The target is the polynucleotide kinase PNKP phosphatase domain-containing protein from Bdellovibrionota.

Target sequence, possibly a single domain: MNSAKKRAIIVDLDGTLANCDHRVHHVEKTPKDWVAFNRDMGLDEINSWCAELVAAMEEKGFKILLLTGRGEESRNQTEEWLEKYQVPYTELYMRKAQDSREDSEIKREIFLDFIRPEYETLFVVEDRLSVVEMWRKLNITCLQCDWGNF

Starting minibinder: GLSPVAGKPELEINREFRRLAREYWDRIEALMKAGRTEESERARAELRELTDEYDRLVAEARARARAQ

Backbone model:
């Protein structure tokens, strides 16, 4: 209980660390085609501003926690992408397969159950407003890096 | 533990830690859902120990890389 928690930051993938511009059109329509959106994620370029932020924080001793709305079925593809770009992450937390809840709900649950008990979170980097609002309601500093309209 | 990857390059240490940590979190979640609080807390303590070992091994791997 009284051992010092490790310091961390939490970083989102789609629209934050990963540039997903080439695939957002699949979910800019109704109904959203998440299958197509996820099919091409291995082709994303990394957002260099975010890669540099992550590297700088890791150099300072912070643990890098990646928390994504991507489902567990995409874990291998996502980890291969992260290794390709040499991202120095500690853990990757993902949505369970077949869990169709909103990103904000999934991320809140993962944070409360698995991250908060073990880590002191300095800040979160996100782009989607609904997720940013969830973090701020938890009194966690959240850096909104883009409009997040997808 | 991480004994099998002690002395290995950082990438191999990272991969093994992430594999084990995921197994711990799956177990912790199952225990939480079953209401097995004492068991889940013991699993969390084991994961904390693994994380401390991981930090040591990464620091050692980086020191080896600098010396070469």
């Amino acid at each position: 209980m009284n051992s010092a928690k490790k310091r961390a930051i939490i970083v989102d993938l789609d629209g934050t660390l990963a540039n997903c511009d080439h695939r957002v059109h699949h979910v800019e329509k109704t109904p959203k085609d998440w299958v197509a959106f996820n099919r091409d994620m291995g082709l994303d370029e990394i957002n260099s501003w975010c890669a540099e932020l992550v590297a700088a924080m890791e150099e300072k001793g912070f643990k890098i926690l990646l928390l994504t709305g991507r489902g567990e079925e995409s874990r291998n593809q996502t980890e291969e992408w992260l290794e390709k770009y040499q991202v120095p992450y500690t853990e990757l937390y993902m949505r369970k397969a077949q869990d169709s809840r909103e990103d904000s709900e999934i991320k809140r649950e993962i944070f409360l159950d698995f991250i908060r008990p073990e880590y002191e979170t300095l800040f979160v980097v996100e782009d989607r407003l609904s997720v940013v609002e969830m973090w701020r309601k938890l009194n966690i500093t959240c850096l909104q890096c883009d409009w997040g309209n997808f | 533990g991480l004994s099998p990857v002690a002395g290995k390059p950082e990438l191999e240490i990272n991969r093994e830690f992430r594999r084990l940590a995921r197994e711990y979190w799956d177990r912790i979640e199952a225990l939480m859902k079953a209401g097995r609080t004492e068991e889940s807390e013991r699993a969390r303590a084991e994961l904390r120990e693994l994380t401390d070992e991981y930090d040591r091994l990464v620091a050692e791997a980086r020191a080896r890389a600098r010396a070469q």

All structures and effects on binding described here are computed predictions, not measurements.

The first variant carries p.Met32His, in the binder's first helix, where methionine rests against the target's Asp113. The edit is predicted to impair binding, so the starting design remains the running best. Histidine hydrogen-bonds to Asp113 and packs against both it and target Phe114, so the contacts alone do not explain the loss.

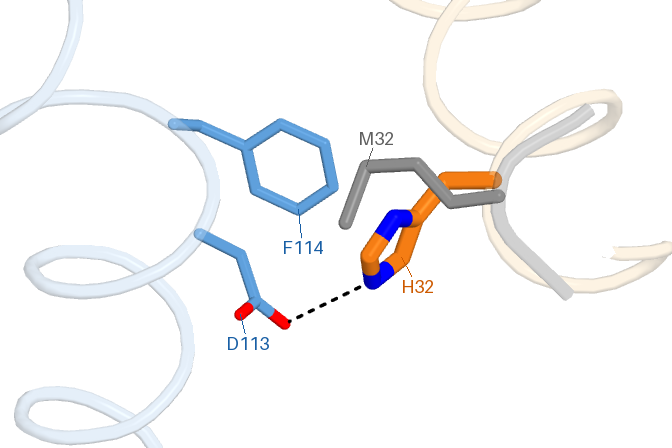
The p.Met32His edit beside target Asp113 and Phe114, with the old side chain gray, the new one orange and target residues blue. In every panel, a dashed line is a polar contact in that particular model; the text goes by what most predictions agree on, which may be fewer bonds.

Also in the first helix, p.Phe17His/p.Trp25Arg replaces a phenylalanine that grazes target Thr90 and Glu91, and a tryptophan that hydrogen-bonds to Glu91 and packs against target Phe114 and Glu118. This variant is predicted to stabilize the complex and becomes the running best. His17 only brushes Glu91, while Arg25 forms a salt bridge with it and lies against target Tyr93 and Phe114, despite the nearby positive charge of target Arg75. Arginine's charged tip and long stem plausibly suit this acidic and aromatic patch, but neither edit is tested alone.

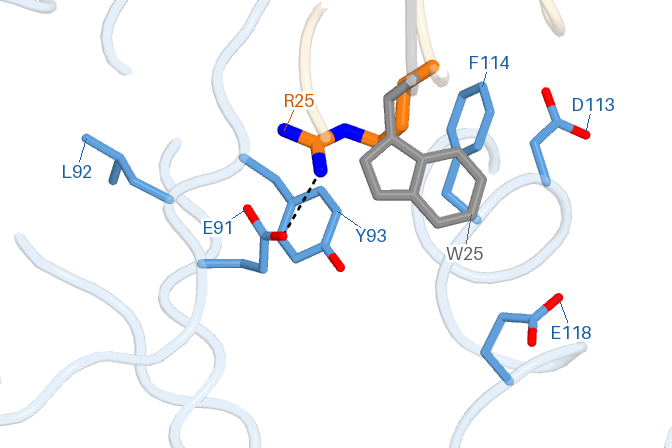
The p.Trp25Arg edit among target Glu91, Tyr93, Phe114 and Glu118.

The variant p.His17Phe/p.Ala21Tyr/p.Arg22Tyr puts three aromatic rings on the first helix. His17 and Ala21 lightly touch target Glu91, and Arg22 lies against target Arg75. It is expected to be a much weaker binder and is dropped. No reliable bound arrangement emerges; the added bulk may crowd the interface, though no single edit can be blamed.

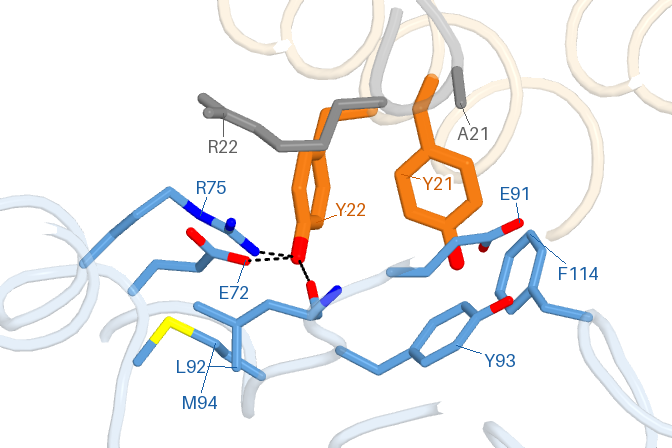
The p.Arg22Tyr and p.Ala21Tyr edits near target Glu72, Arg75, Glu91 and Tyr93.

In p.Leu11Pro/p.Arg25Glu/p.Glu49Pro, the edits fall on Leu11, which skims target Glu83; Arg25, the partner of target Glu91; and Glu49, which has no lasting target contact. Together they are predicted to destabilize the complex severely and are discarded. The binder's placement becomes uncertain. Proline lacks the backbone hydrogen that a helix needs, and Glu25 would face another acid, so several causes are plausible.

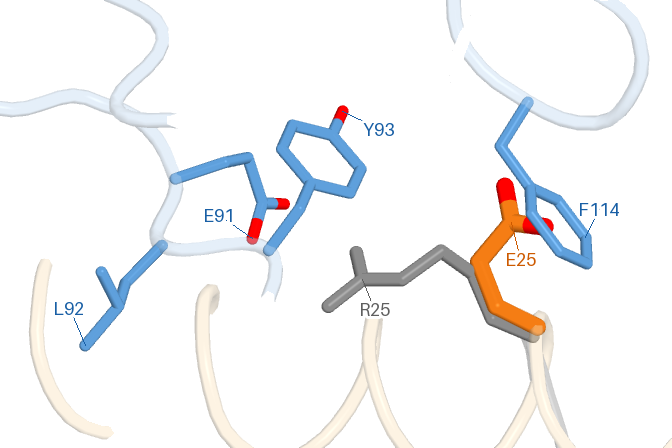
The p.Arg25Glu edit, overlaid on the earlier design's pose, with target Glu91, Tyr93 and Phe114.

On the binder's second helix, p.Asp55Leu replaces an aspartate that forms salt bridges with Lys6 and Lys63, both on target strands. The prediction is that binding is greatly impaired, and Asp55 stays. The variant cannot be placed with confidence, probably because leucine offers the two lysines no opposite charge.

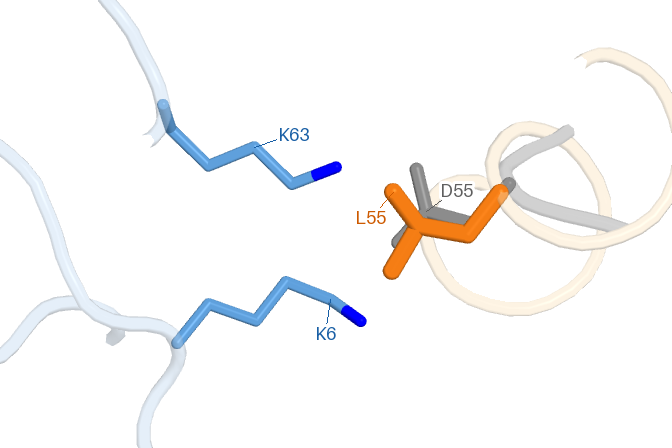
The p.Asp55Leu edit, overlaid on the earlier design's pose, with target Lys6 and Lys63.

The pair p.Glu29Leu/p.Arg48Ser alters one residue on each helix. Glu29 pairs with target Lys96 while sitting near the like-charged target Glu109, and Arg48 packs against target Glu118 and forms a salt bridge with it. The variant is expected to be a weaker binder and is set aside. Leu29 meets target Phe114, and Ser48 scarcely reaches Glu118. The new nonpolar contact apparently does not make up for the lost charge pairs.

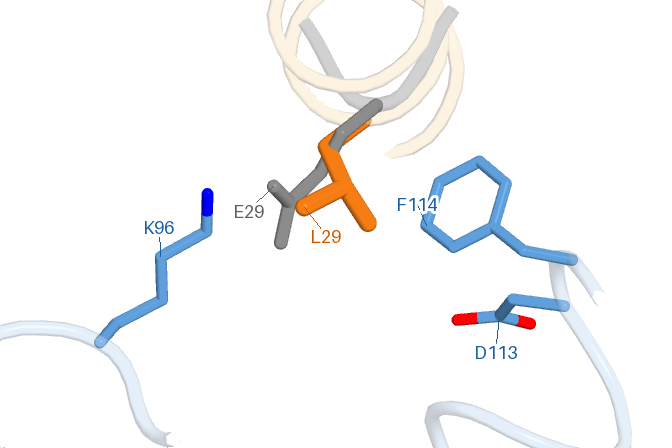
The p.Glu29Leu edit near target Lys96, Asp113 and Phe114.

With p.Asp55Trp, a large ring replaces the aspartate between target Lys6 and Lys63. This is predicted to destabilize the complex strongly, leaving the running best unchanged. Tryptophan packs against both lysines and target Thr90, while binder Arg18 loses its hydrogen bond to the backbone of target Tyr89. As with leucine, the likely problem is the missing negative charge.

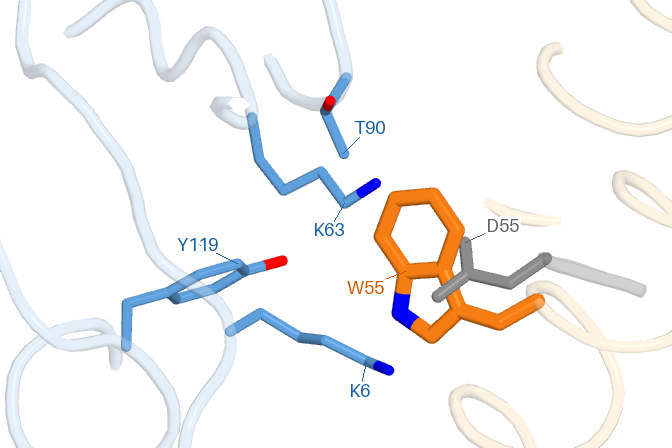
The p.Asp55Trp edit with target Lys6, Lys63, Thr90 and Tyr119.

The variant p.Ser3Ala/p.Thr37Glu/p.Tyr54Arg changes one loop residue and two in the second helix, none in steady contact with the target. It is predicted to improve binding, and all three edits enter the running best. Ala3 and Glu37 still make no lasting contact, whereas Arg54 packs against target Thr90, close to the like-charged target Lys63. Binder Arg18 trades its bond to the Tyr89 backbone for salt bridges with target Glu79 and Glu83. The gain cannot be assigned to any one edit.

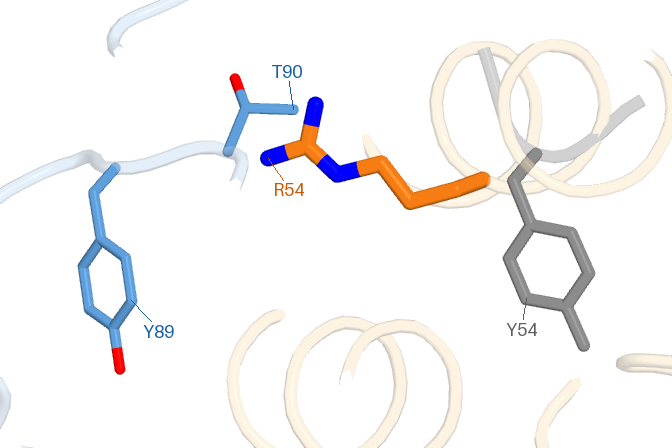
The p.Tyr54Arg edit beside target Tyr89 and Thr90.

Three charged binder residues change in p.Arg22Glu/p.Arg25Leu/p.Asp55Ile. Arg22 now pairs with target Glu72, Arg25 with target Glu91, and Asp55 with target Lys6 and Lys63. A far weaker binder is expected, and the variant is abandoned. No dependable bound structure is found. Losing so many salt bridges is a likely cause, consistent with the other replacements of Asp55.

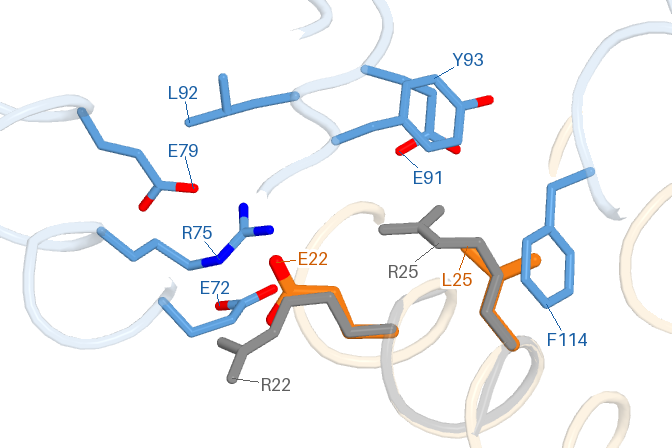
The p.Arg25Leu and p.Arg22Glu edits, overlaid on the earlier design's pose, with target Glu72, Arg75, Glu91 and Phe114.

Next comes p.Arg18Pro/p.Asp52Pro/p.Arg54Gln. Binder Arg18 pairs with target Glu79 and Glu83 and both hydrogen-bonds to and packs against target Tyr89; Asp52 pairs with target Lys6, and Arg54 touches target Thr90. The combination is predicted to impair binding greatly and is not kept. Pro18 retains only the packing on Tyr89, Pro52 loses contact, and Gln54 just grazes Thr90. Lost polar contacts and a proline in each helix could both contribute.

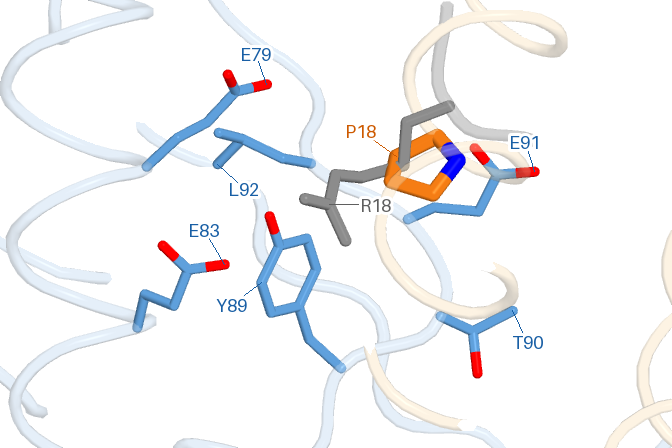
The p.Arg18Pro edit near target Glu79, Glu83, Tyr89 and Thr90.

The single edit p.Thr51Arg lengthens a second-helix residue that rests against target Lys6. It is predicted to stabilize the complex and joins the running best. Arg51 forms a salt bridge with target Glu91 and hydrogen-bonds to and packs against target Tyr119, partners that threonine is presumably too short to reach. Elsewhere on the binder, Arg25 gains a hydrogen bond to the backbone of target Leu92, and Arg44 a salt bridge with target Glu118. Arg18 returns to the Tyr89 backbone, giving up its salt bridges.

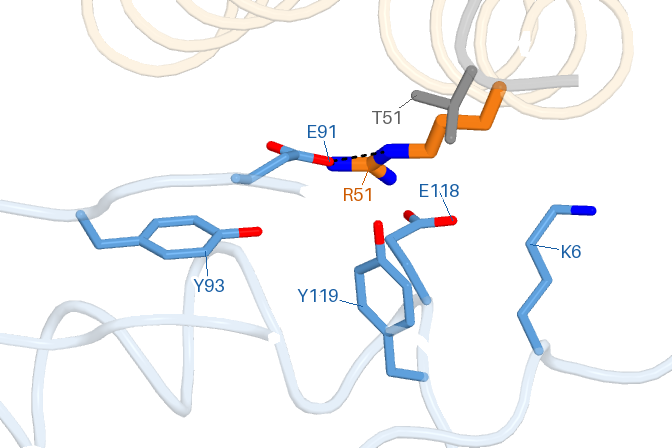
The p.Thr51Arg edit among target Lys6, Glu91, Glu118 and Tyr119.

About one helical turn away, p.Arg48Asp reverses the charge of the arginine paired with Glu118, in a target loop. The variant is expected to be a weaker binder, so Arg48 is retained. Asp48 sits near the like-charged Glu118, although binder Arg51 picks up a salt bridge to that glutamate. Together with the earlier serine variant, this suggests that position 48 benefits from a long, positive side chain.

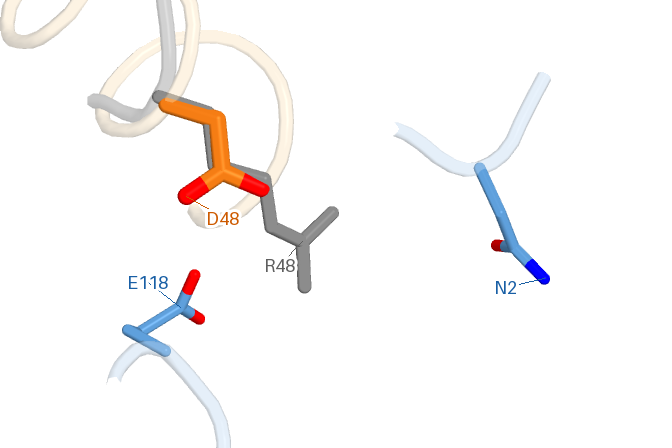
The p.Arg48Asp edit with target Asn2 and Glu118.

The edit p.Glu29Ile exchanges the binder's partner for target Lys96 for a branched, nonpolar residue. Binding is predicted to be impaired, and the running best stands. Like leucine before it, isoleucine packs against target Phe114, and here the Arg25 bond to target Leu92 and the Arg44 bridge to target Glu118 also disappear. Pairing with Lys96 seems worth more than the nonpolar contact.

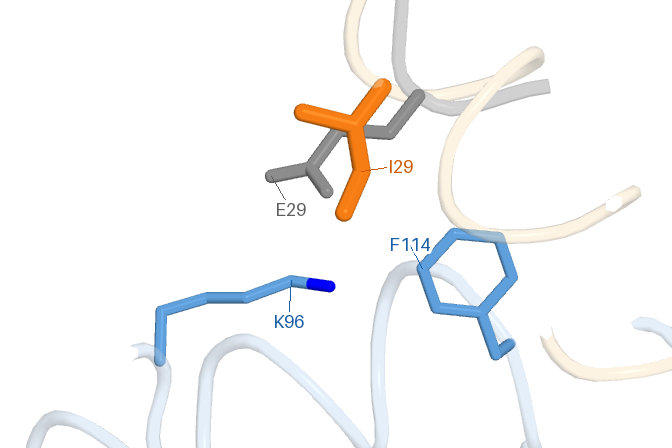
The p.Glu29Ile edit with target Lys96 and Phe114.

In p.Arg18Met, the outgoing arginine packs against target Tyr89 and hydrogen-bonds to its backbone. The edit is predicted to destabilize the complex markedly and is rejected. Methionine preserves the packing but cannot donate that hydrogen bond, and binder Arg25 loses its bond to target Leu92. As in the Pro18 variant, packing without arginine's polar tip appears insufficient.

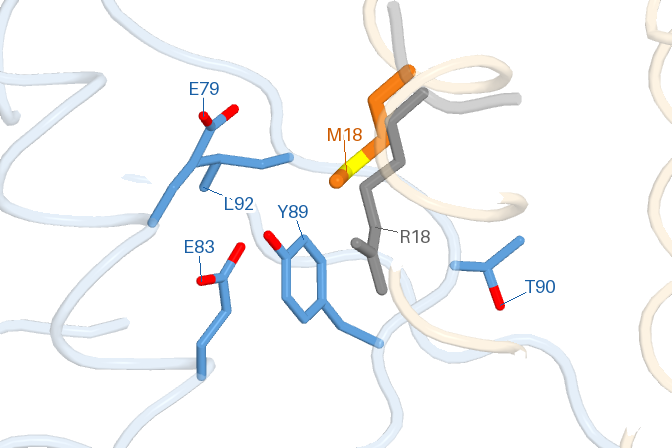
The p.Arg18Met edit near target Glu79, Glu83, Tyr89 and Leu92.

Toward the end of the second helix, p.Arg62Phe replaces an arginine that pairs with Glu58 on a target helix. This variant is expected to be a much weaker binder and goes no further. Phenylalanine finds no steady partner, and the contacts of binder Leu11 with target Glu83 and binder Arg44 with target Glu118 lapse. The salt bridge may help anchor this end of the binder.

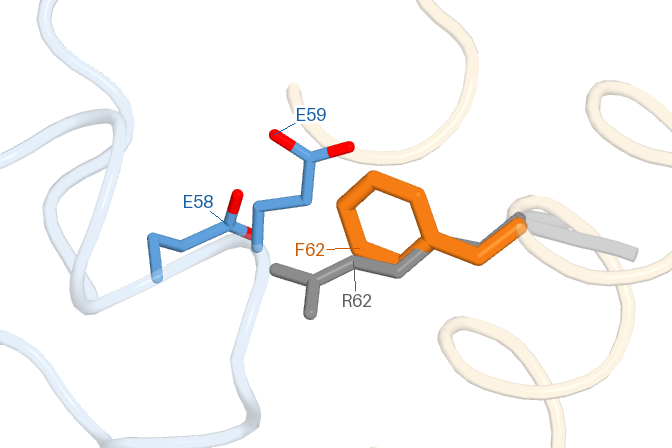
The p.Arg62Phe edit, with the old binder overlaid on the new pose, beside target Glu58 and Glu59.

Earlier in the same helix, p.Arg44Ile replaces an arginine that hydrogen-bonds to the backbone of target Asp113 and pairs with target Glu118. It is predicted to impair binding severely, so Arg44 remains. Isoleucine makes no lasting contact and the binder shifts, with Arg18 leaving target Tyr89 and Arg22 parting from target Glu72. Arg44 therefore seems to help set the orientation of the whole binder.

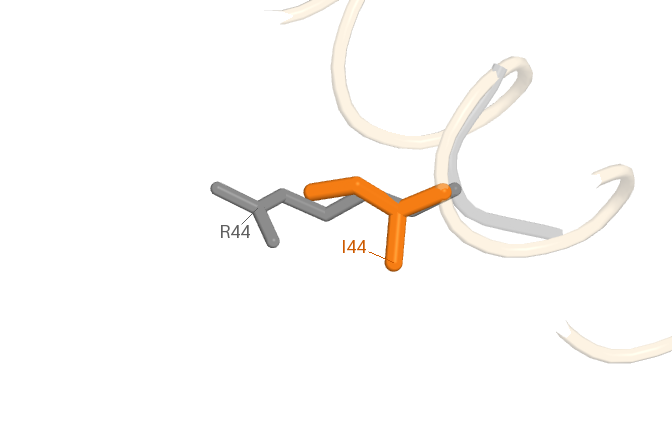
The p.Arg44Ile edit, with the old binder overlaid on the new pose and no target residue near enough to draw.

The edit p.Arg22Glu reverses the charge of a binder residue that pairs with target Glu72 while lying against the like-charged target Arg75. The complex is predicted to be greatly destabilized, and the edit is not adopted. Glu22 does form a salt bridge with Arg75, but it now sits near the negative Glu72, and the Arg25 bond to target Leu92 and the Arg44 bridge to target Glu118 are lost. Relieving one repulsion apparently creates another and unsettles contacts farther away.

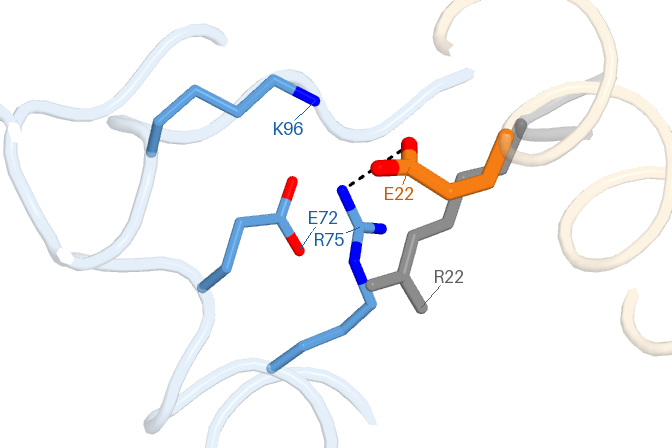
The p.Arg22Glu edit with target Glu72, Arg75 and Lys96.

The best design overall carries p.Ser3Ala/p.Phe17His/p.Trp25Arg/p.Thr37Glu/p.Thr51Arg/p.Tyr54Arg. Its interface is modelled with confidence, and it is expected to be a much stronger binder than the starting design.

Final sequence: GLAPVAGKPELEINREHRRLAREYRDRIEALMKAGREEESERARAELRELRDERDRLVAEARARARAQ

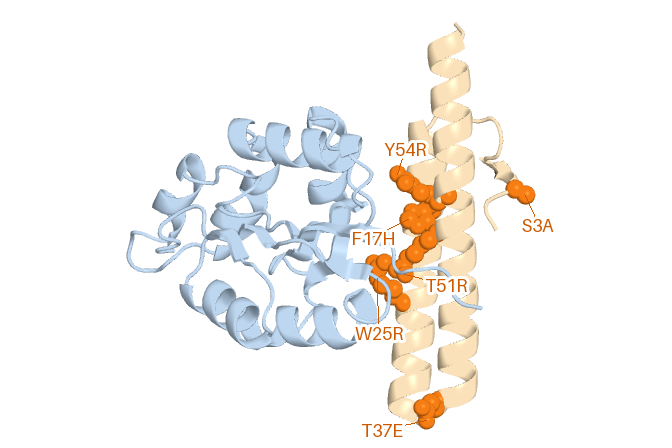
The final complex, with the target pale blue, the binder pale orange and side chains that differ from the start shown as orange spheres.

For this target, the predictions favor a helical binder with well-matched charges. Arginine is favored at binder position 18 for the target's Tyr89 backbone, at 22 for Glu72, at 44 for the Asp113 backbone and Glu118, at 48 for Glu118, at 51 for Glu91 and Tyr119, and at 62 for Glu58. Arg25 also fits, pairing with target Glu91 and lying against Tyr93 and Phe114, although it is only ever changed alongside other residues.

The target's lysines call for acids on the binder: Asp55 for Lys6 and Lys63, Glu29 for Lys96 and, on less direct evidence, Asp52 for Lys6. At binder position 32, methionine is preferred to histidine.

The predictions disfavor trading these charged residues for nonpolar ones, even when packing is kept or gained, and reversing the charge at position 22 or 48. Helical prolines and added aromatic bulk around positions 21 and 22 also look unfavorable, though both appear only in combined edits.